The target is an ant (Formicidae) replication protein A OB domain-containing protein.

Target sequence: MDGHKNKMEQLDEMEILTPNEILLKKEMEQLDGMEILTSNEILDNIKVYDSTVEVVGFVDGIEASKYVGEKQQYKVFKFYINNGQGRRVQVIAWNDDIEPVEPHVKLNHIIHLDGVQARIPKVARFNNGNVPYELQIQTNSTYCNLGKYNSEQLIDVEPQLVEFCDVMNTST

Starting minibinder sequence: NGWAGLSPAEKRRVQLERKRRLLQLQMKLSLRRIFGTSSGAEKEQNTRNFYKLKANFEETERQLAQ

Backbone model:
Amino acid sequence: MDGHKNKMEQLDEMEILTPNEILLKKEMEQLDGMEILTSNEILDNIKVYDSTVEVVGFVDGIEASKYVGEKQQYKVFKFYINNGQGRRVQVIAWNDDIEPVEPHVKLNHIIHLDGVQARIPKVARFNNGNVPYELQIQTNSTYCNLGKYNSEQLIDVEPQLVEFCDVMNTST
Amino acid sequence: NGWAGLSPAEKRRVQLERKRRLLQLQMKLSLRRIFGTSSGAEKEQNTRNFYKLKANFEETERQLAQ
């Protein structure tokens, strides 16, 4: 029992909290049970064609916008969000929906998407996510960049510590 | 379209619940940044931003309680 204080006596350089920092730590405790990134359970239960989808993930890939179609008449922008638990979701924006979302999409930043639509990818081999759907940005969708994804402050996502990202099929 | 069958009041409640969740995410991330910041001036700015988020959260909670 007494052993829990002997490390606190080693030197005050370790952790000295001001009264304000103590107050903010209590605020952090109030939020401790809330997950930042959308869980596997939620992602796996998204229904195709639901247009009210809300997800939070970090951006782990961006494909610059490009023109497609026989006459290059369509513009497409793709990015990928990762939930840190082994799910990767492809997100697509078309035409006039690209410019409003593109500035919020930054590699290794957390993004909140709301009011996006789950759709079946037209060609499965072009889905670079690992869920059977993709998310499409709608004109009325919202998106918020929540800042850099910091693995020291969040769920550990470093490859050696998250090797189990390859074991999502074994966690049934 | 995913709003089909919801009354205006039900739509507003869902929007408020989603706003509350976004504010909670922003508050949690803001707190982590406060404690991860060594600069006193940046820490003070981040703390002010946290309390702005908290005020918005408390207002959203009041609206949900109606």

No experiment stands behind these structures or binding outcomes; all are computed predictions.

Is this binder improved by glutamine in place of its Leu25 and valine in place of its Leu29?

Result: It appears not; predicted binding worsens greatly. The two leucines rest against a hydrophobic target patch formed by Met34, Ile36, Ile110 and Leu146. The variant cannot be placed reliably, perhaps because one polar and one shorter side chain cover that patch poorly. Mutations are kept only when a variant beats its parent, the best design so far, so the starting sequence stays.

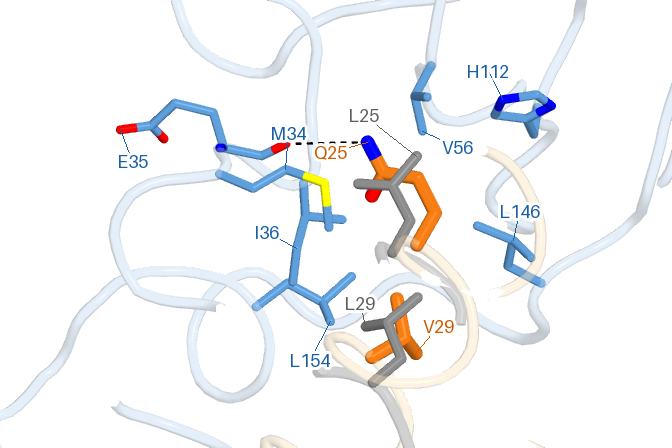
Gln25 and Val29 replace the binder's leucines near target Met34, Ile36 and Leu146, with old side chains gray, new ones orange and target residues blue. Dashes in these pictures mark polar contacts in a single prediction; the discussion ignores those that don't recur across predictions.

Are serine in place of binder Asn1 and methionine in place of Arg18 likely to hurt the interaction?

Result: Yes, they are predicted to hurt it. Asn1 only grazes the target, whereas Arg18 forms salt bridges with target Glu54 and Asp114 and a hydrogen bond to the Thr52 backbone. Methionine instead touches target Thr142, and the binder shifts. Losing the positive charge beside two acids is the likelier cause.

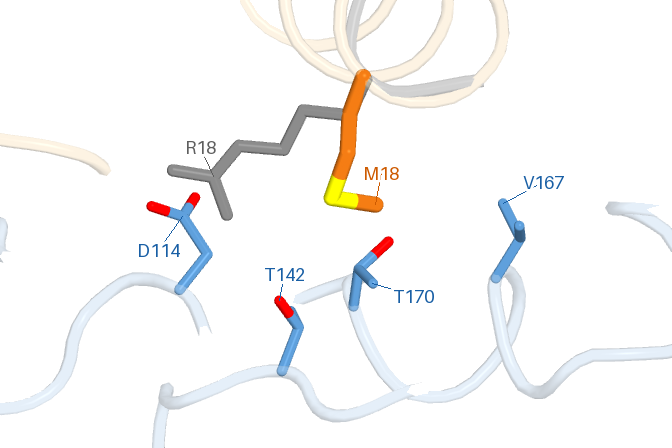
Methionine replaces binder Arg18 near target Asp114 and Thr142, with the parent laid onto the new pose.

Does tyrosine in place of both binder Arg18 and Arg32 confer improved recognition of the target?

Result: No, modelled recognition worsens. Tyr18 lies against target His112 and Thr142, and Tyr32 against target Met28 and Ile36. Both rings find partners, but the new packing apparently does not repay the loss of Arg18's salt bridges and hydrogen bond.

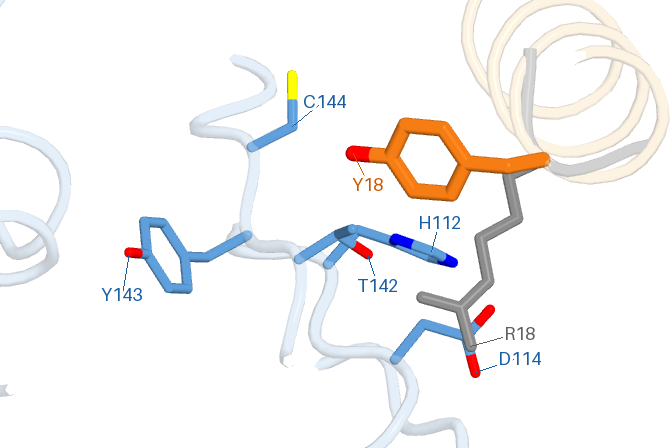
Tyrosine replaces binder Arg18 near target His112, Asp114 and Thr142, with the parent laid onto the new pose.

Quick question: do phenylalanine in place of binder Lys28 and methionine in place of binder Leu31 strengthen binding?

Result: No, the variant is expected to bind worse. Both new side chains keep the old packing partners, but phenylalanine cannot reproduce lysine's hydrogen bonds to the backbone of target Leu31, Asp32 and Met34. That may be the cost, although binder Arg18 also rearranges.

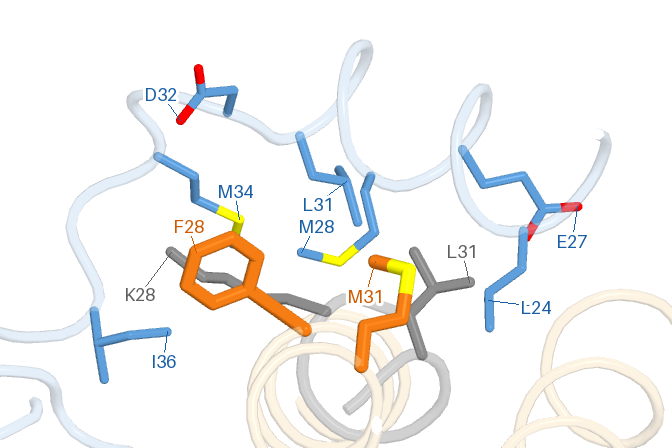
Binder Phe28 and Met31 replace lysine and leucine beside target Leu24, Met28, Leu31 and Met34.

Is the binder improved by histidine in place of its Arg32 and tyrosine in place of its Phe50?

Result: It appears not; predicted binding hardly changes. His32 settles against target Met28 and Gln153, which arginine only brushed, and hydrogen-bonds to the Gln153 backbone. Tyr50 adds a hydrogen bond to target Glu27, while binder Arg18 loses its bridge to target Glu54. Extra hydrogen bonds may earn little when they merely replace bonds to water.

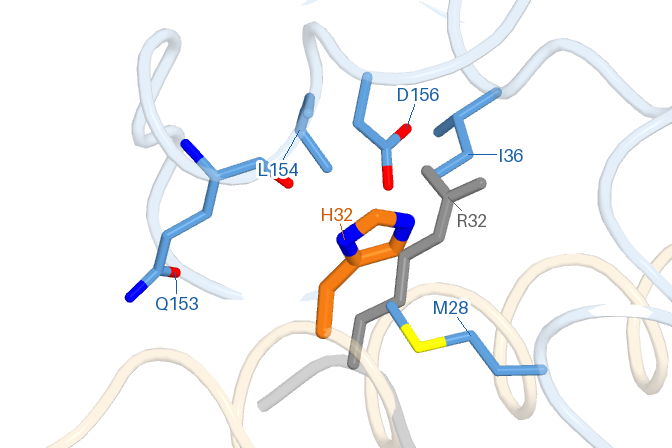
Histidine replaces binder Arg32 near target Met28 and Gln153.

Could you say whether leucine in place of binder Gly2 and phenylalanine in place of Lys28 are likely to hurt the interaction?

Result: Yes, the computed interaction weakens. Position 2, in the binder's opening loop, scarcely reaches the target either way. Phe28 again keeps the packing and forfeits the backbone hydrogen bonds. Two setbacks sharing this mutation suggest that lysine's amino group matters, though neither isolates it.

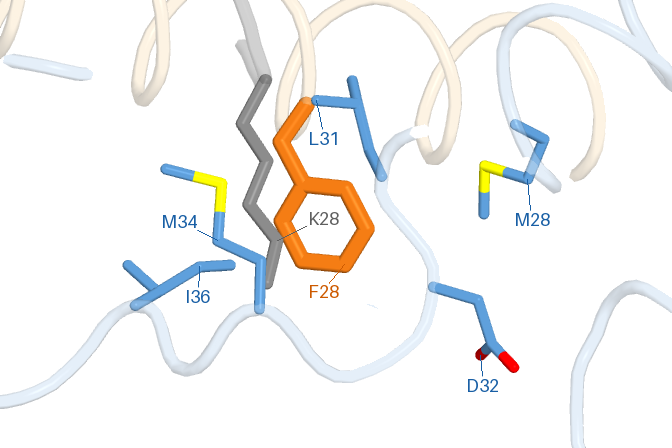
Phenylalanine replaces binder Lys28 beside target Leu31, Asp32, Met34 and Ile36.

Do tyrosine in place of binder Arg18 and asparagine in place of Phe35 confer improved recognition?

Result: No, predicted recognition worsens sharply, and no dependable complex emerges. In the parent, Phe35 leans on Leu24 and Lys25 of a target helix, and a small polar amide is a poor substitute for that ring. With Arg18 also gone, the binder's first helix plausibly loses two widely separated anchors.

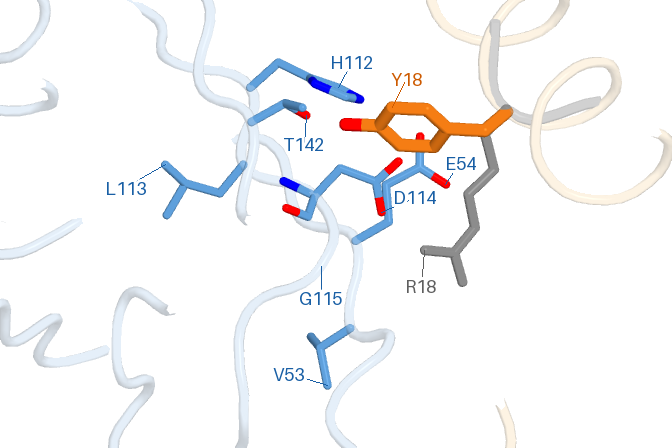
Tyrosine replaces binder Arg18 near target Glu54 and Asp114, with the variant laid onto the parent's pose.

Do histidine in place of binder Leu29 and valine in place of binder Leu31 make it bind better?

Result: No, it is predicted to bind far worse. Leu29 normally meets target Ile36, Ile110 and Leu146, while binder Leu31 meets target Leu24, Glu27 and Met28. The variant's placement is uncertain, but polar histidine probably suits the first patch badly, and valine may fall short of the second.

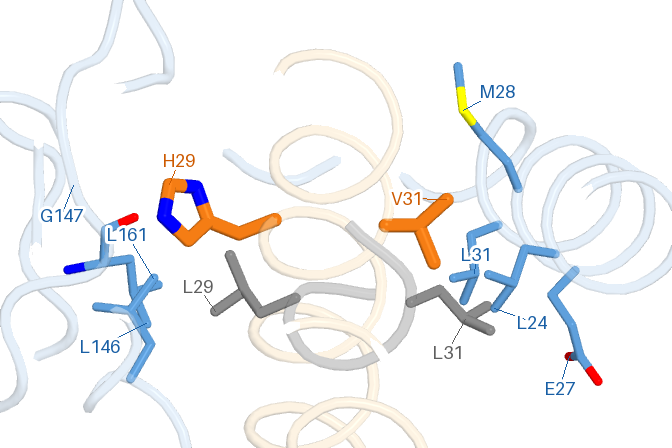
Binder His29 and Val31 replace leucines near target Leu24, Met28 and Leu146.

Is the binder improved by asparagine in place of its Arg21 and alanine in place of its Arg32?

Result: It appears not; computed binding stays about level. Asn21 gives up the salt bridge to target Glu54, and Ala32 picks up a contact with target Ile155. Unless the two effects cancel, neither arginine seems essential.

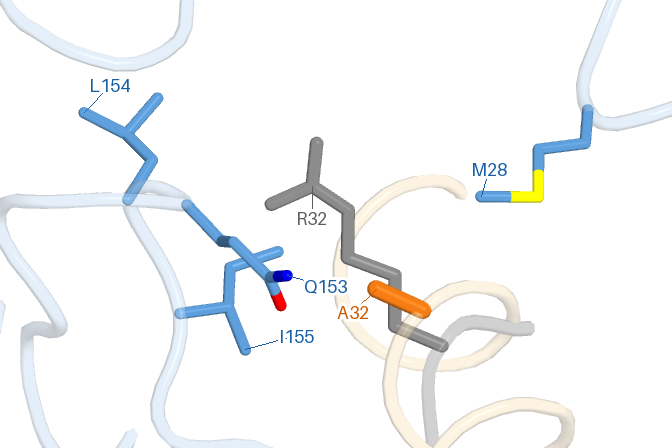
Alanine replaces binder Arg32 near target Gln153, Leu154 and Ile155.

Are serine in place of binder Gln24 and arginine in place of Lys54 likely to hurt the interaction?

Result: No, the predicted interaction stays much the same. Serine loses touch with target Leu31 but still reaches Met34. On the binder's second helix, Arg54 preserves lysine's packing and salt bridge with target Glu27, as one might expect when the charge is conserved.

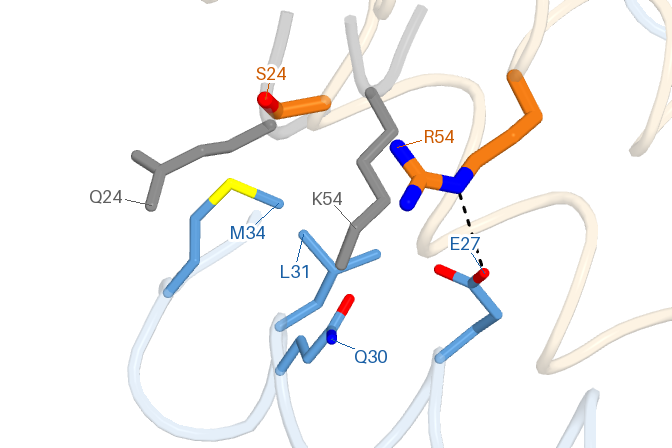
Binder Ser24 and Arg54 replace glutamine and lysine near target Glu27, Leu31 and Met34.

Do serine in place of binder Arg21 and lysine in place of Leu22 confer improved recognition?

Result: No, modelled recognition falls steeply, leaving no trustworthy arrangement to inspect. Since losing Arg21 was tolerated earlier, suspicion falls on position 22. Leucine there lies against His112 on a target strand, where burying a charged lysine could be costly.

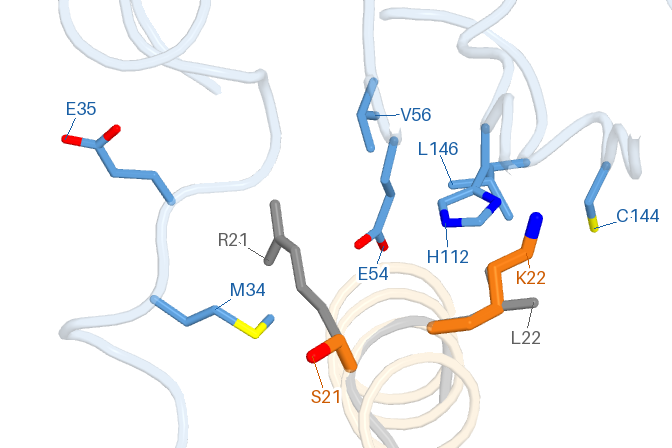
Binder Ser21 and Lys22 replace arginine and leucine near target Glu54, Val56 and His112, with the variant laid onto the parent's pose.

Briefly, do phenylalanine in place of binder Leu31 and methionine in place of Arg32 make it bind better?

Result: No, expected binding stays about the same. Phe31 keeps target Leu24 and Met28 while letting go of Glu27, and Met32 reaches target Leu154. Position 31 thus seems to accept a larger hydrophobic group. Binder Arg18 trades target Thr52 and Glu54 for the Asn140 backbone, suggesting that its partners can vary.

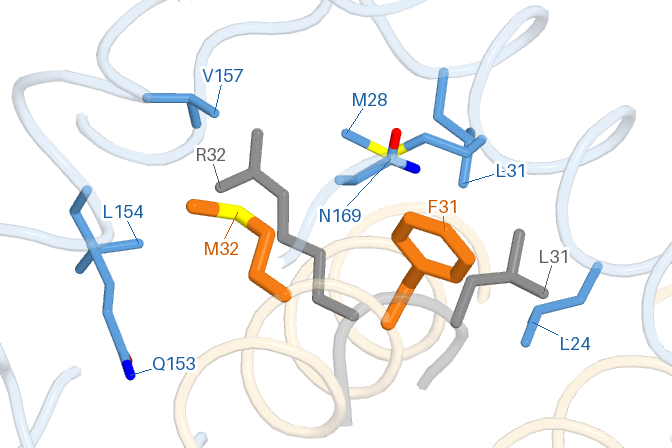
Binder Phe31 and Met32 replace leucine and arginine near target Leu24, Met28 and Leu154.

Is the binder improved by phenylalanine in place of its Leu23 and leucine in place of its Phe57?

Result: It appears so, and the predicted gain is large. Neither position holds a steady target contact before or after, so direct contacts do not explain it. The binder shifts, bringing its Leu22 against target Leu146. With one mutation on each helix, altered internal packing is a possible reason. Both carry forward in the new parent.

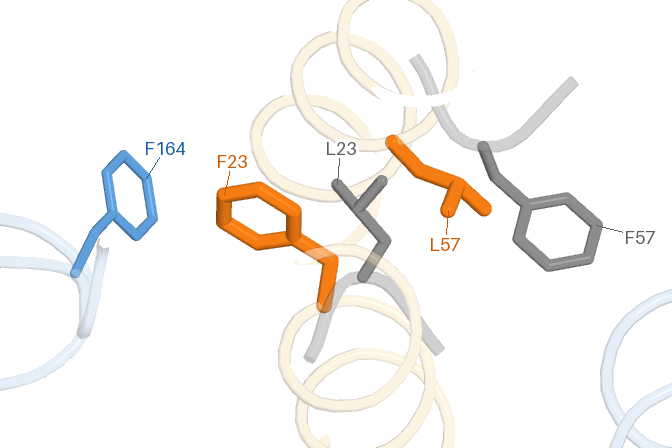
Binder Phe23 and Leu57 replace leucine and phenylalanine, shown with target Phe164.

Would you expect methionine in place of binder Gln15 and arginine in place of Gln24 to hurt the interaction?

Result: Yes, it is predicted to be weaker than the new parent's. Position 15 still touches target Met168, and position 24 still touches target Leu31 and Met34. With the partners unchanged, the contacts leave the decline unexplained.

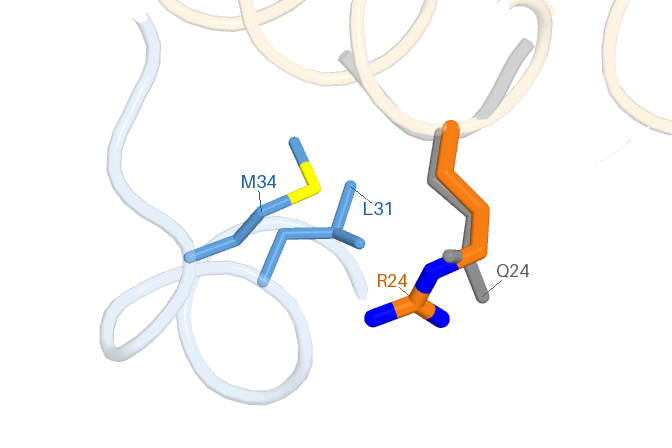
Arginine replaces binder Gln24 beside target Leu31 and Met34.

Do valine in place of binder Ile34 and alanine in place of Leu53 confer improved recognition?

Result: Yes, computed recognition improves. Val34 keeps the contact with target Leu24, while Ala53 gives up one with target Phe164. The binder resettles, its Trp3 and Arg18 moving from target Thr52 to Asn140. Smaller side chains may allow a better fit, though neither mutation can be credited alone. This variant becomes the parent.

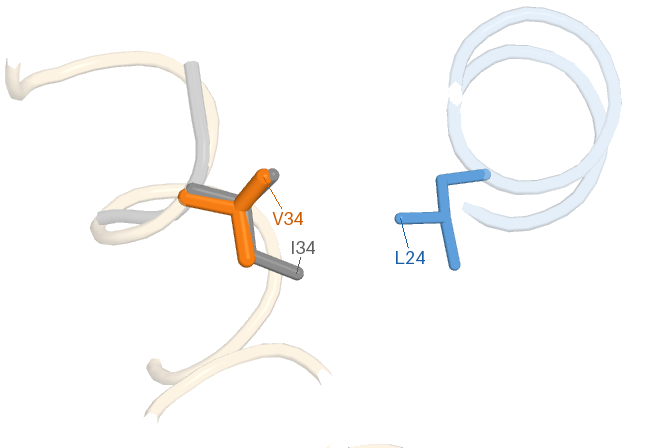
Valine replaces binder Ile34 beside target Leu24.

Do glycine in place of binder Arg18 and histidine in place of Phe35 make it bind better?

Result: No, predicted binding drops. Glycine has no side chain to lie along target Asp114 or bond to the Asn140 backbone. His35 keeps none of phenylalanine's contacts with target Glu21, Leu24, Lys25 and Met28. Either loss could be responsible, and a more polar ring seems ill suited to that helix face.

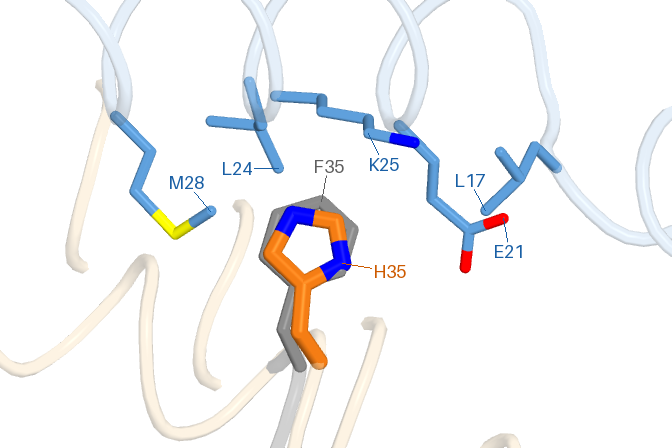
Histidine replaces binder Phe35 near target Glu21, Leu24, Lys25 and Met28.

Is the binder improved by aspartate in place of its Trp3 and methionine in place of its Leu6?

Result: It appears not; modelled binding becomes much worse. Trp3 rests on target Asn140, whereas Asp3 finds no lasting partner, and position 6 has none in either form. The binder moves, and its Arg18 loses the Asn140 hydrogen bond while gaining a salt bridge to target Asp114. The broad indole ring may help seat this end of the binder.

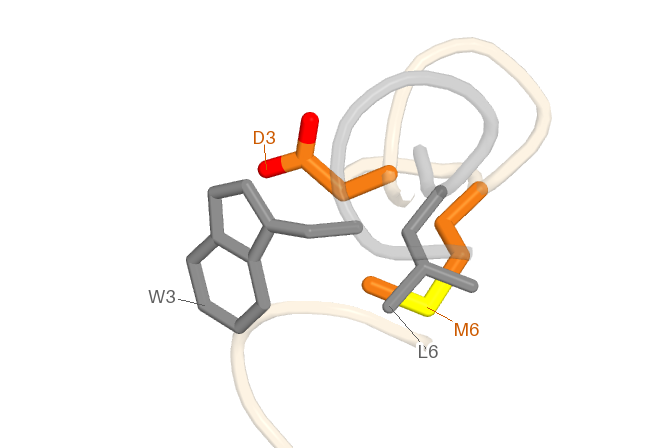
Binder Asp3 and Met6 replace tryptophan and leucine, with the parent laid onto the new pose and no target residue near enough to draw.

Are glutamate in place of binder Arg33 and leucine in place of Gly36 likely to hurt the interaction?

Result: Yes, they are predicted to hurt it badly. Arg33 hydrogen-bonds to the backbone of target Leu146 and Lys148. Glutamate cannot donate such bonds and instead touches target Gln160 as the binder shifts. Leu36 makes no stable contact, and replacing glycine may also disturb the end of the binder's first helix.

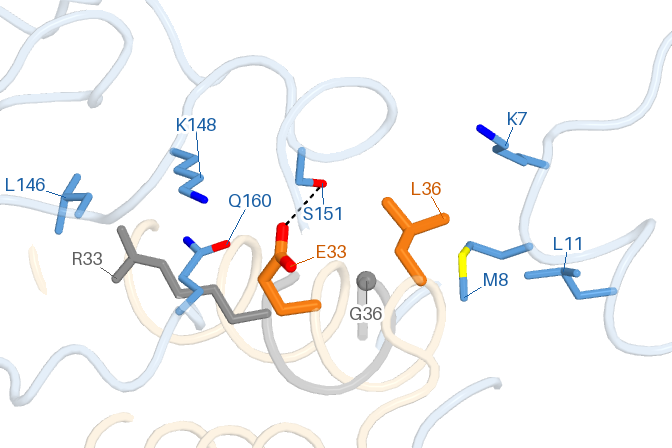
Binder Glu33 and Leu36 replace arginine and glycine, shown with target Leu146, Lys148 and Gln160.

The best design overall, predicted to bind far better than the start, carries phenylalanine in place of Leu23, valine in place of Ile34, alanine in place of Leu53 and leucine in place of Phe57.

Final sequence: NGWAGLSPAEKRRVQLERKRRLFQLQMKLSLRRVFGTSSGAEKEQNTRNFYKAKANLEETERQLAQ

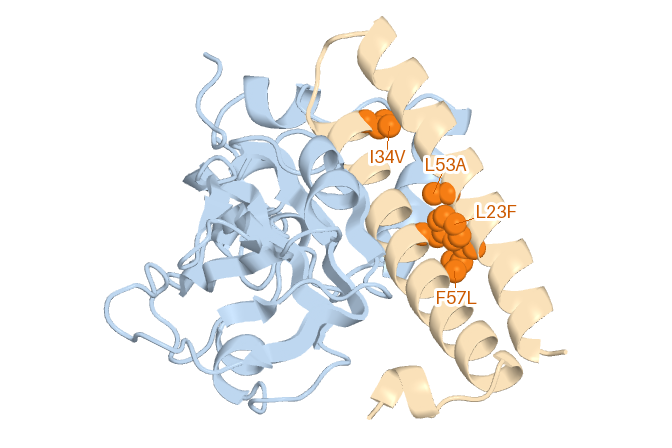
The final complex has the target in pale blue, the binder in pale orange and the side chains that differ from the start as orange spheres.

What, then, does this target want? Because the mutations come in pairs, single-position preferences are inferences. The predictions favor a hydrophobic face on the binder's first helix, with Leu22, Leu25 and Leu29 covering target Ile36, Ile110, His112, Cys144 and Leu146. A sizeable hydrophobic residue at binder position 31 joins Val34 and Phe35 around target Leu24, supported by Phe50 and Tyr51 from the binder's second helix.

Around that face, they favor hydrogen-bond donors that reach the target's backbone: binder Arg18 to Asn140, Lys28 to Leu31 and Met34, and Arg33 to Leu146 and Lys148. The best design also keeps Trp3 against target Asn140 and a positive charge at position 54 opposite target Glu27. Binder position 32 accepts varied side chains, and the paired changes at 23 and 57 show that residues outside the interface deserve attention.

The predictions argue against putting polar or charged groups into the hydrophobic face, exchanging the backbone-binding arginines and lysine for packing alone, and introducing acids at binder positions 3 or 33.